The target is a tRNA-binding domain-containing protein.

Target sequence: MRVGVVADAQEFPEARRPAYRLWIDFGPLGVKRSSAQITHRYRPADLIGRSVVAVVNFPPKRIGPFVSEVLVLGAWNDAGEVILLHPDAPVAPGSKIG

Starting antibody Fv, with each chain numbered sequentially: VH: QVQLQESGPGLVKPSETLSLTCTVSGFSIKLASWHWVRQAPGKGLEWLGVINHTGDAAYNTPFTSRLTISVDTSKNQFSLKLSSVTAADTAVYYCARYYNIAFDHWGQGTLVTVSS VL: EIVLTQSPDFQSVTPKEKVTITCRASQSIPRILHWYQQKPDQSPKLLIKHASTLESGIPSRFSGSGSGTDFTLTINSLEAEDAATYYCQQTLERPWTFGQGTKLEIK

The predicted pose of the binder on its target:
């Protein structure tokens, strides 16, 4: 698992469940794409520059015209909405999760 | 205040190795990714490569055989070595911080001339 | 490799006029495009990130727009201090690339 920084986020109307298309910068590991079902609490503009935690050794998965390369992690609240995980303090893009 | 400063020899002979160091002050090198960019006289900007604090690096394709970027976290510095230089490597060399999705801080730049 | 093509290469401009600089990407780069200003003998300075987000301390006369392949930097009332070369940059895909630059001079 690694920390990444959201470089862009867009609506994903082709997804079967409500989701965003994310481009996430992992520093020297490069930018990786993710489909994330986080539309309840987050809007694309809120996501830009945000640190996230992702599984980066995830097999690529095609979702319509989009390939998801990493899995962005969150926790479920009582309403069943995803709350994103992030580091408590700033760390560099690509930092490992131990 | 975050500051980046390039240092190293301004004149390098052909076929030798160009070596530069970027000293970072006012910010921990562990908190961002660190890049080298160069600019030949009268020309545009060319990205060379990136390193993070753990030593993970990536290079622009033409440079993969000649370029090494390294980091010294104890000195809050990162460095560039470019081997087998020619006159085409004459440029101003910049170090830059990648933070919040862009290059928000740059060093002042140092001109390196490759000449016999 | 993603090629960024700026237009124009050079423009001589009158103070207080509106200036528009374009950047076209060879493939879609969503909004992962940034603008820099470089004055003679100085390092580049970040103006705008993520196509349209103004960097702190940059005058509000600068603005950016675009998504996908076509991007614009606008200076809404040019000042003499804006004479510089402007570069767009993409950070979607390595190698990270810059446009060739647009030089603005004051008439």
């Amino acid at each position: 698992m690694r920390v990444g920084v959201v470089a862009d986020a867009q609506e994903f109307p082709e997804a079967r469940r409500p989701a965003y298309r994310l481009w996430i910068d992992f520093g020297p590991l490069g930018v990786k794409r993710s489909s994330a079902q986080i539309t309840h609490r987050y809007r694309p503009a809120d996501l830009i520059g945000r640190s996230v935690v992702a599984v980066v050794n995830f097999p690529p998965k095609r979702i319509g015209p989009f390939v998801s390369e990493v899995l962005v992690l969150g926790a479920w609240n009582d309403a069943g909405e995803v709350i994103l995980l992030h580091p408590d303090a700033p760390v560099a893009p690509g930092s490992k999760i131990g | 205040q975050v500051q980046l400063q390039e240092s190293g020899p301004g004149l390098v002979k052909p076929s030798e190795t160009l070596s530069l160091t970027c000293t970072v002050s006012g910010f921990s090198i562990k908190l961002a990714s660190w890049h080298w960019v160069r600019q030949a006289p009268g020309k545009g900007l060319e990205w060379l490569g990136v390193i993070n604090h753990t030593g993970d690096a990536a290079y622009n394709t033409p440079f993969t055989s000649r370029l090494t970027i390294s980091v010294d976290t104890s000195k809050n510095q990162f460095s560039l070595k470019l081997s087998s230089v020619t006159a085409a490597d004459t440029a101003v060399y910049y170090c830059a911080r990648y933070y919040n999705i862009a290059f928000d801080h740059w060093g002042q730049g140092t001109l390196v001339t490759v000449s016999s | 490799e993603i090629v960024l093509t700026q237009s124009p290469d050079f423009q001589s401009v009158t103070p207080k006029e509106k200036v528009t600089i374009t950047c076209r990407a060879s493939q879609s780069i969503p909004r992962i495009l940034h603008w820099y200003q470089q004055k003679p003998d100085q390092s580049p300075k970040l103006l705008i990130k993520h196509a349209s987000t103004l960097e702190s301390g940059i005058p509000s006369r600068f603005s950016g727009s675009g998504s996908g392949t076509d991007f614009t930097l606008t200076i809404n009332s040019l000042e003499a201090e804006d004479a510089a070369t402007y570069y767009c940059q993409q950070t979607l895909e390595r190698p990270w690339t810059f446009g060739q630059g647009t030089k603005l001079e004051i008439k």

Every structure and outcome here reflects how a prediction model saw the interface, and none was measured in a lab.

The first mutant, VL Arg31Trp in CDR-L1, had far lower predicted affinity than the starting design. The arginine had used its backbone to hydrogen-bond to target Asp8. With tryptophan, the antibody could not be placed reliably on the target, so there were no new contacts to interpret. The bulky indole may have been hard to accommodate.

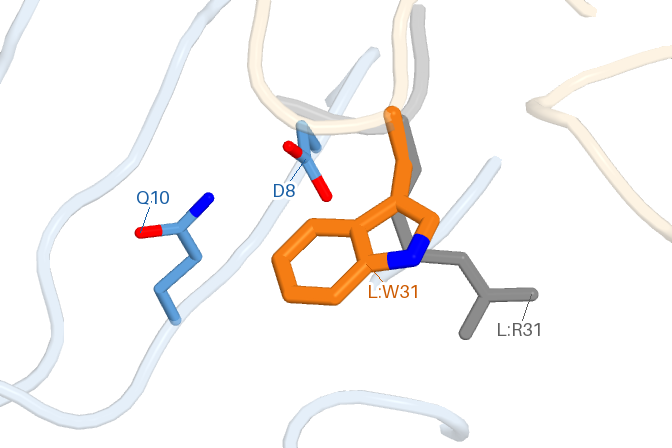
VL Arg31Trp near target Asp8 and Gln10, with the old side chain in gray, the new one in orange and target residues in blue. These views use one predicted model apiece and draw its polar contacts as dashes; a bond that most other predictions lack is treated as absent in the text.

At the same position, VL Arg31Tyr also scored below the start. Tyrosine kept the backbone hydrogen bond and packed against target Asp8, while neighboring VL Pro30 shifted its contact from Asp8 to target Gln10. A large ring here may have disturbed how the loop sat.

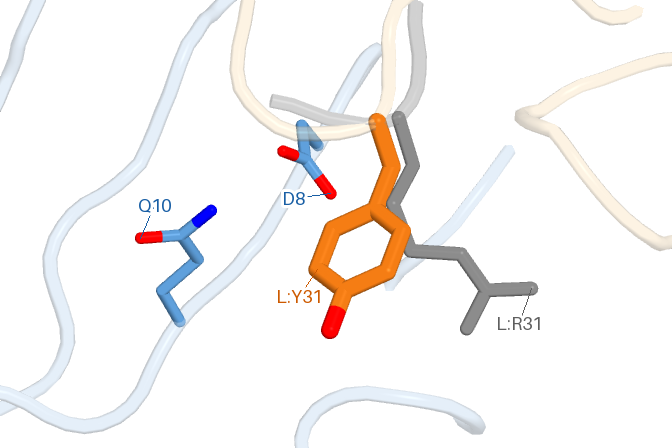
VL Arg31Tyr beside target Asp8 and Gln10.

In CDR-H3, VH Tyr98His brought a predicted gain and became the current lead. Tyrosine had hydrogen-bonded to target Asp25 and packed against it, whereas histidine only grazed it. Meanwhile, VH Ile101 gained a contact with target Ala7. The smaller ring may have let the loop settle differently, outweighing the lost hydrogen bond.

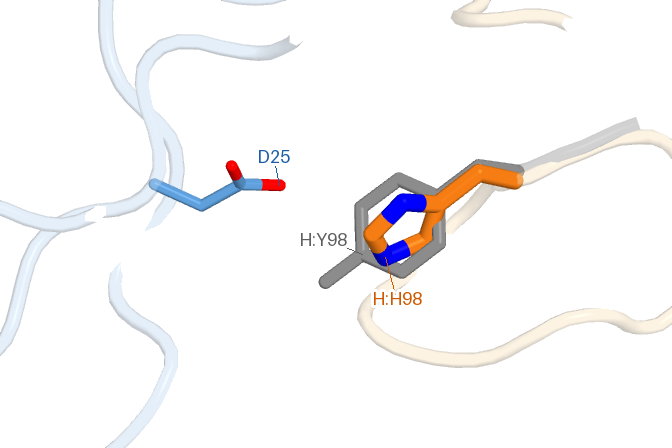
VH Tyr98His next to target Asp25.

Changing that residue again, VH His98Asn, was predicted to diminish binding, so histidine stayed. Both side chains made only glancing contact with target Asp25, which left the difference unexplained. Being smaller than tyrosine was evidently not enough.

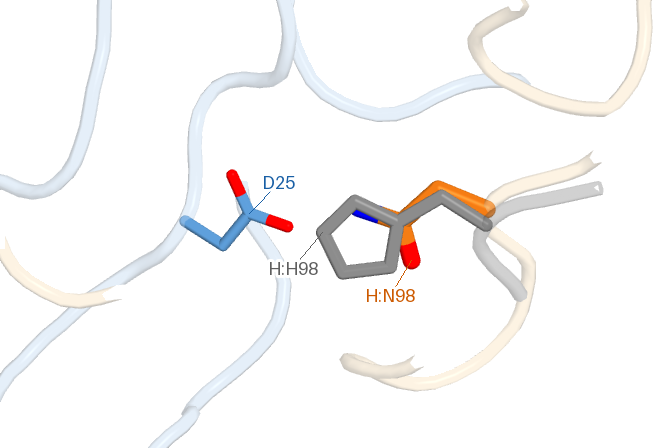
VH His98Asn next to target Asp25.

VH Asn52Phe, in CDR-H2, scored above the current lead and was carried forward with His98. Asparagine had packed against target Pro28, and phenylalanine covered target Gly27 as well. Glycine leaves its backbone exposed and proline offers a nonpolar ring, so the pair plausibly suited a flat aromatic face. Elsewhere, framework residue VL Ser67 gained a hydrogen bond to target Gln10, while VH Val50, VH Ile101 and VL Leu92 lost their packing against target Pro28, Ala7 and Trp23, respectively.

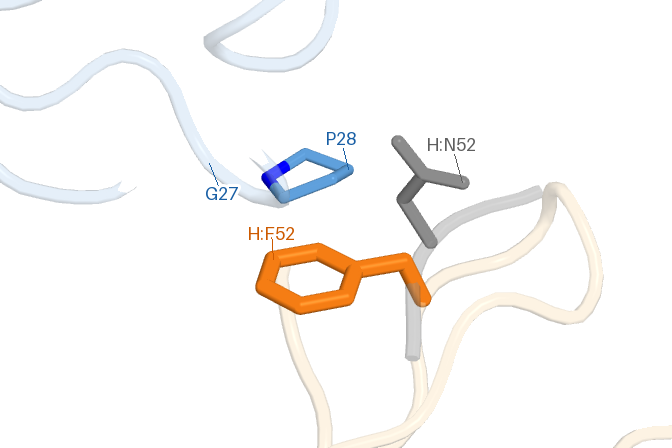
VH Asn52Phe with target Gly27 and Pro28.

Back in CDR-H3, VH Phe103Met was predicted to be beneficial and joined the current lead. Neither residue made a consistent contact with the target, so the interface offered no direct explanation. A flexible methionine might have altered the packing that supported the loop.

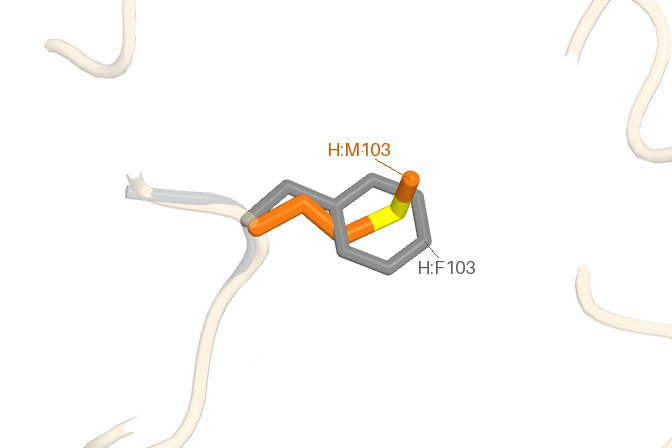
VH Phe103Met, with no target residue close enough to be drawn.

VH Phe52Tyr left predicted affinity about the same, and phenylalanine was retained. Tyrosine preserved the packing against target Gly27 and Pro28 and added a hydrogen bond to the Gly27 backbone. The ring seemed to be what mattered, perhaps because the new bond only repaid the cost of taking polar groups out of water.

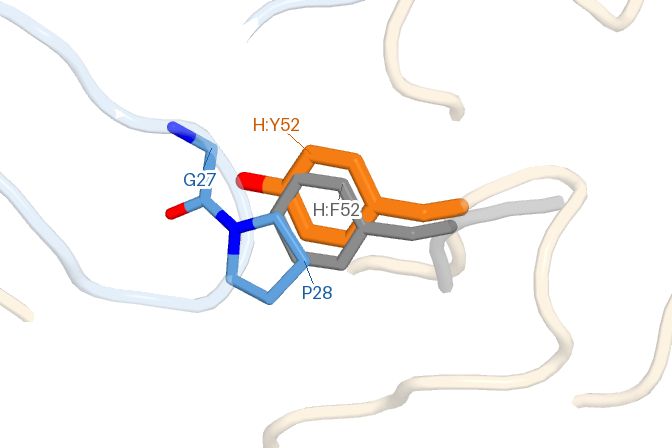
VH Phe52Tyr with target Gly27 and Pro28.

Trimming the same side chain with VH Phe52Ala produced a predicted loss. Alanine still touched target Pro28 but no longer reached Gly27. The hydrogen bond from VL Ser67 to target Gln10 also disappeared, as did the packing of VH Ile101 against target Ile48 and of VL Leu92 against target Val31. This suggested that the ring helped position the wider interface.

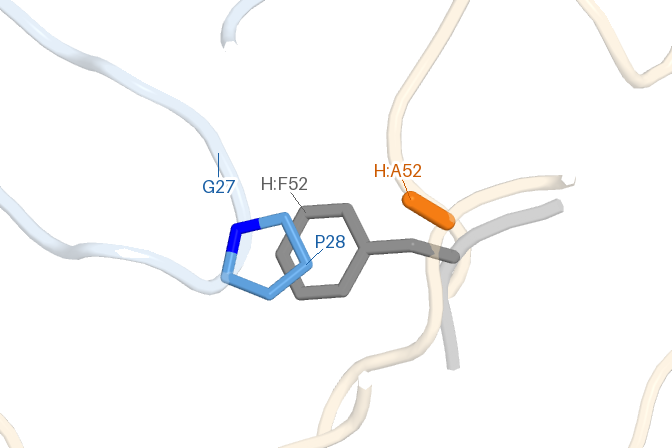
VH Phe52Ala with target Gly27 and Pro28.

The CDR-L3 substitution VL Arg94Tyr was predicted to be neutral and was not kept. Arginine had hydrogen-bonded to the backbone of target Gly27 and Pro28, while tyrosine merely brushed Gly27. Those bonds apparently contributed little on balance.

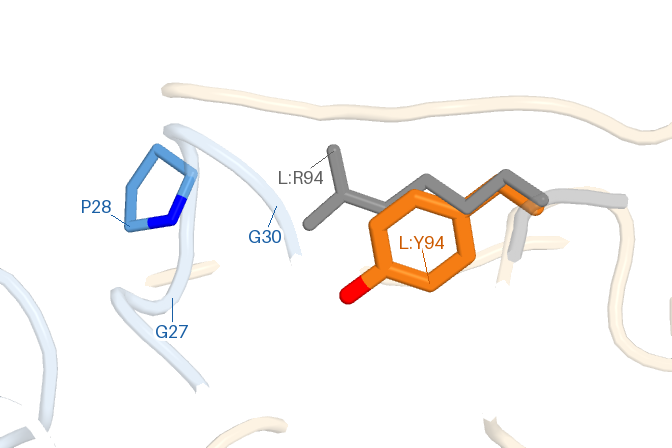
VL Arg94Tyr near target Gly27, Pro28 and Gly30.

With VL His50Tyr, in CDR-L2, predicted affinity fell far below that of the current lead. Histidine had hydrogen-bonded to target Asp8 and packed against both Asp8 and Ile48. Tyrosine lay against target Ala7 and Ile48 but lost Asp8 altogether. VL Ser67 also lost its bond to target Gln10, although VH Ile101 regained contact with target Ala7. The site probably needed a compact polar partner for the aspartate, which extra nonpolar packing could not replace.

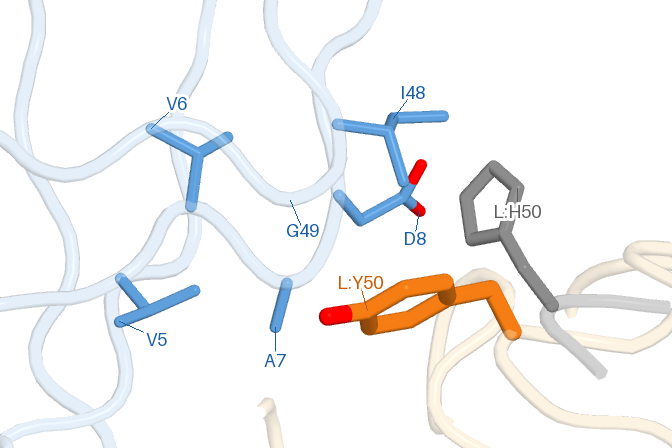
VL His50Tyr among target Val5, Val6, Ala7, Asp8, Ile48 and Gly49.

VH Tyr99Ile, in CDR-H3, was predicted to be deleterious. Neither side chain held a stable contact with the target, though VL Leu92 lost its packing against target Val31. The effect may have been indirect, with the branched isoleucine changing the shape of the loop.

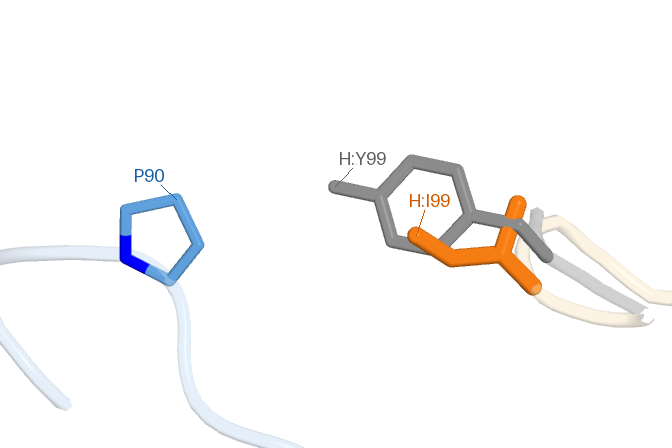
VH Tyr99Ile with target Pro90.

The CDR-H1 mutant VH Leu31Ile scored level with the current lead, which kept its leucine. That leucine rested against target Val91, and isoleucine reached target Pro90 too. Either aliphatic shape seemed adequate for this nonpolar stretch of loop.

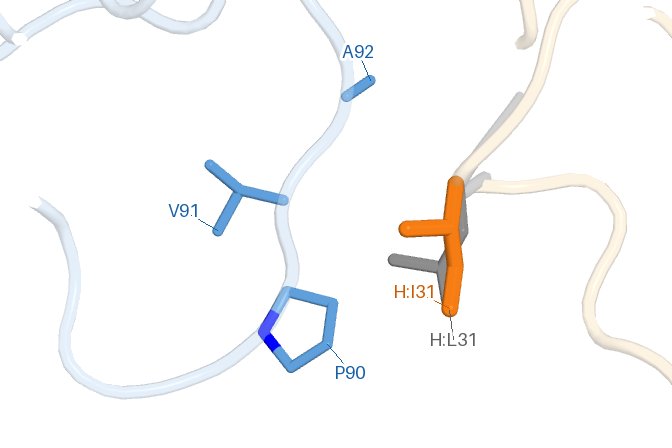
VH Leu31Ile beside target Pro90, Val91 and Ala92.

Predicted binding was essentially unchanged by VH Asp56Val in CDR-H2, so aspartate remained. Both residues packed against target Pro28, suggesting that this contact neither depended on a negative charge nor profited from a more hydrophobic side chain.

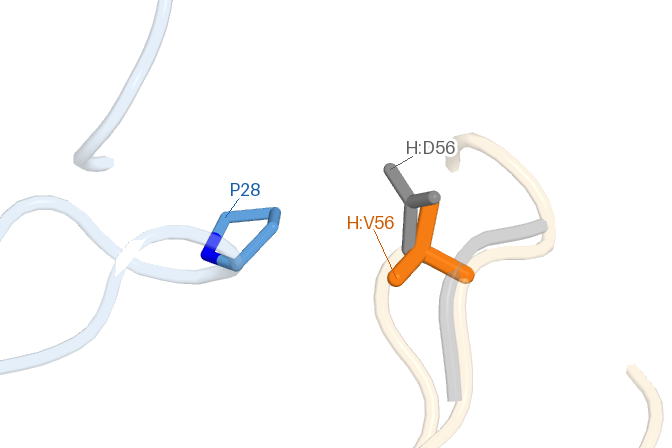
VH Asp56Val beside target Pro28.

VH Ile101Glu, in CDR-H3, lowered predicted affinity. Isoleucine had packed against target Ile48 and Gly49. Glutamate kept the Gly49 contact and hydrogen-bonded to its backbone, but gave up Ile48. The new bond probably could not make up for losing hydrophobic packing and bringing a charge close to a nonpolar patch.

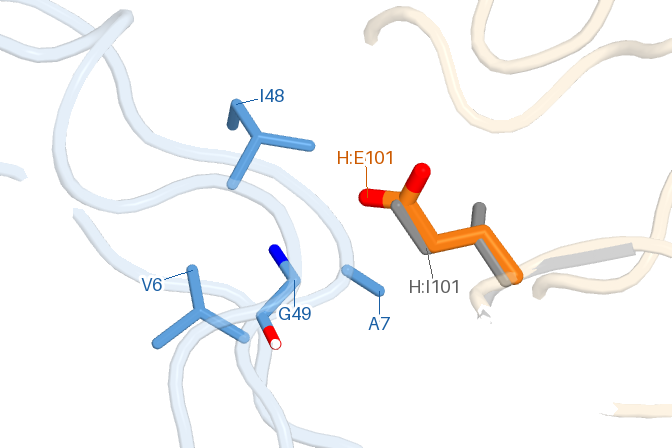
VH Ile101Glu among target Val6, Ala7, Ile48 and Gly49.

In CDR-L1, VL Arg31His gave neither a predicted gain nor a loss, and arginine stayed. In the current lead, arginine supplemented its backbone bond to target Asp8 with a salt bridge to that residue and a hydrogen bond to the backbone of target Ala9. Histidine kept the backbone bond to Asp8, made a further hydrogen bond to it, and packed against target Asp8 and Gln10, while VL Ser67 lost its bond to Gln10. One set of polar contacts apparently stood in for the other.

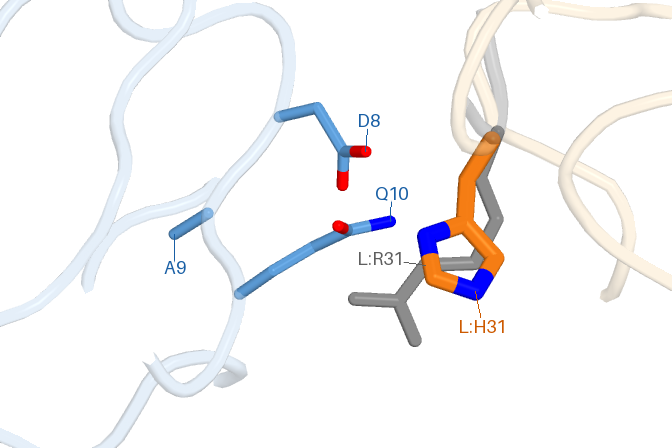
VL Arg31His near target Asp8, Ala9 and Gln10.

The best design overall combined VH Asn52Phe, Tyr98His and Phe103Met with an unchanged VL. Its predicted affinity was far higher than that of the start, and its interface was modelled with confidence.

Final sequence: VH: QVQLQESGPGLVKPSETLSLTCTVSGFSIKLASWHWVRQAPGKGLEWLGVIFHTGDAAYNTPFTSRLTISVDTSKNQFSLKLSSVTAADTAVYYCARHYNIAMDHWGQGTLVTVSS VL: EIVLTQSPDFQSVTPKEKVTITCRASQSIPRILHWYQQKPDQSPKLLIKHASTLESGIPSRFSGSGSGTDFTLTINSLEAEDAATYYCQQTLERPWTFGQGTKLEIK

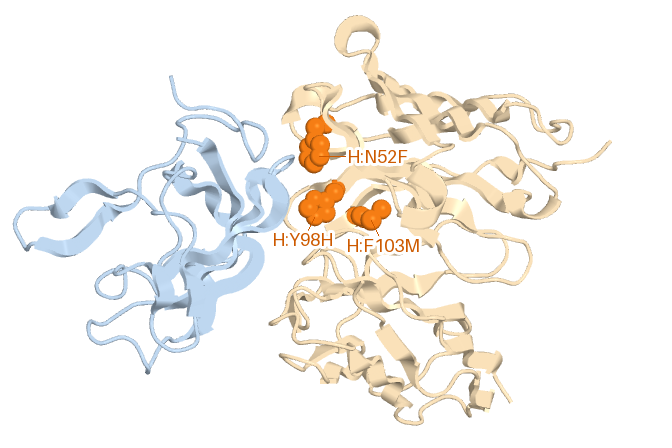
The whole final complex, with the target in pale blue, the binder in pale orange and the side chains that differ from the start as orange spheres.

Taken together, the predictions favored a binder that met target Asp8 with polar partners: histidine at VL 50, and arginine or histidine at VL 31. Alongside them, VL Pro30 and Ile32 packed against target Asp8 and Trp23, though neither was varied. Over target Gly27 and Pro28, the preference was for an aromatic ring at VH 52, either phenylalanine or tyrosine. Against target Ile48 and Gly49, it was for a hydrophobic isoleucine at VH 101. The predictions also favored VH His98, Tyr99 and Met103 in CDR-H3, despite their having little or no direct contact.

VH 31, VH 56 and VL 94 each tolerated the one alternative tried. The changes to avoid, by these predictions, were tryptophan or tyrosine at VL 31, tyrosine at VL 50, a small side chain at VH 52 and a negative charge at VH 101. An added hydrogen bond was not in itself enough to raise predicted affinity, and matching each side chain's size and polarity to its patch of target appeared to matter more.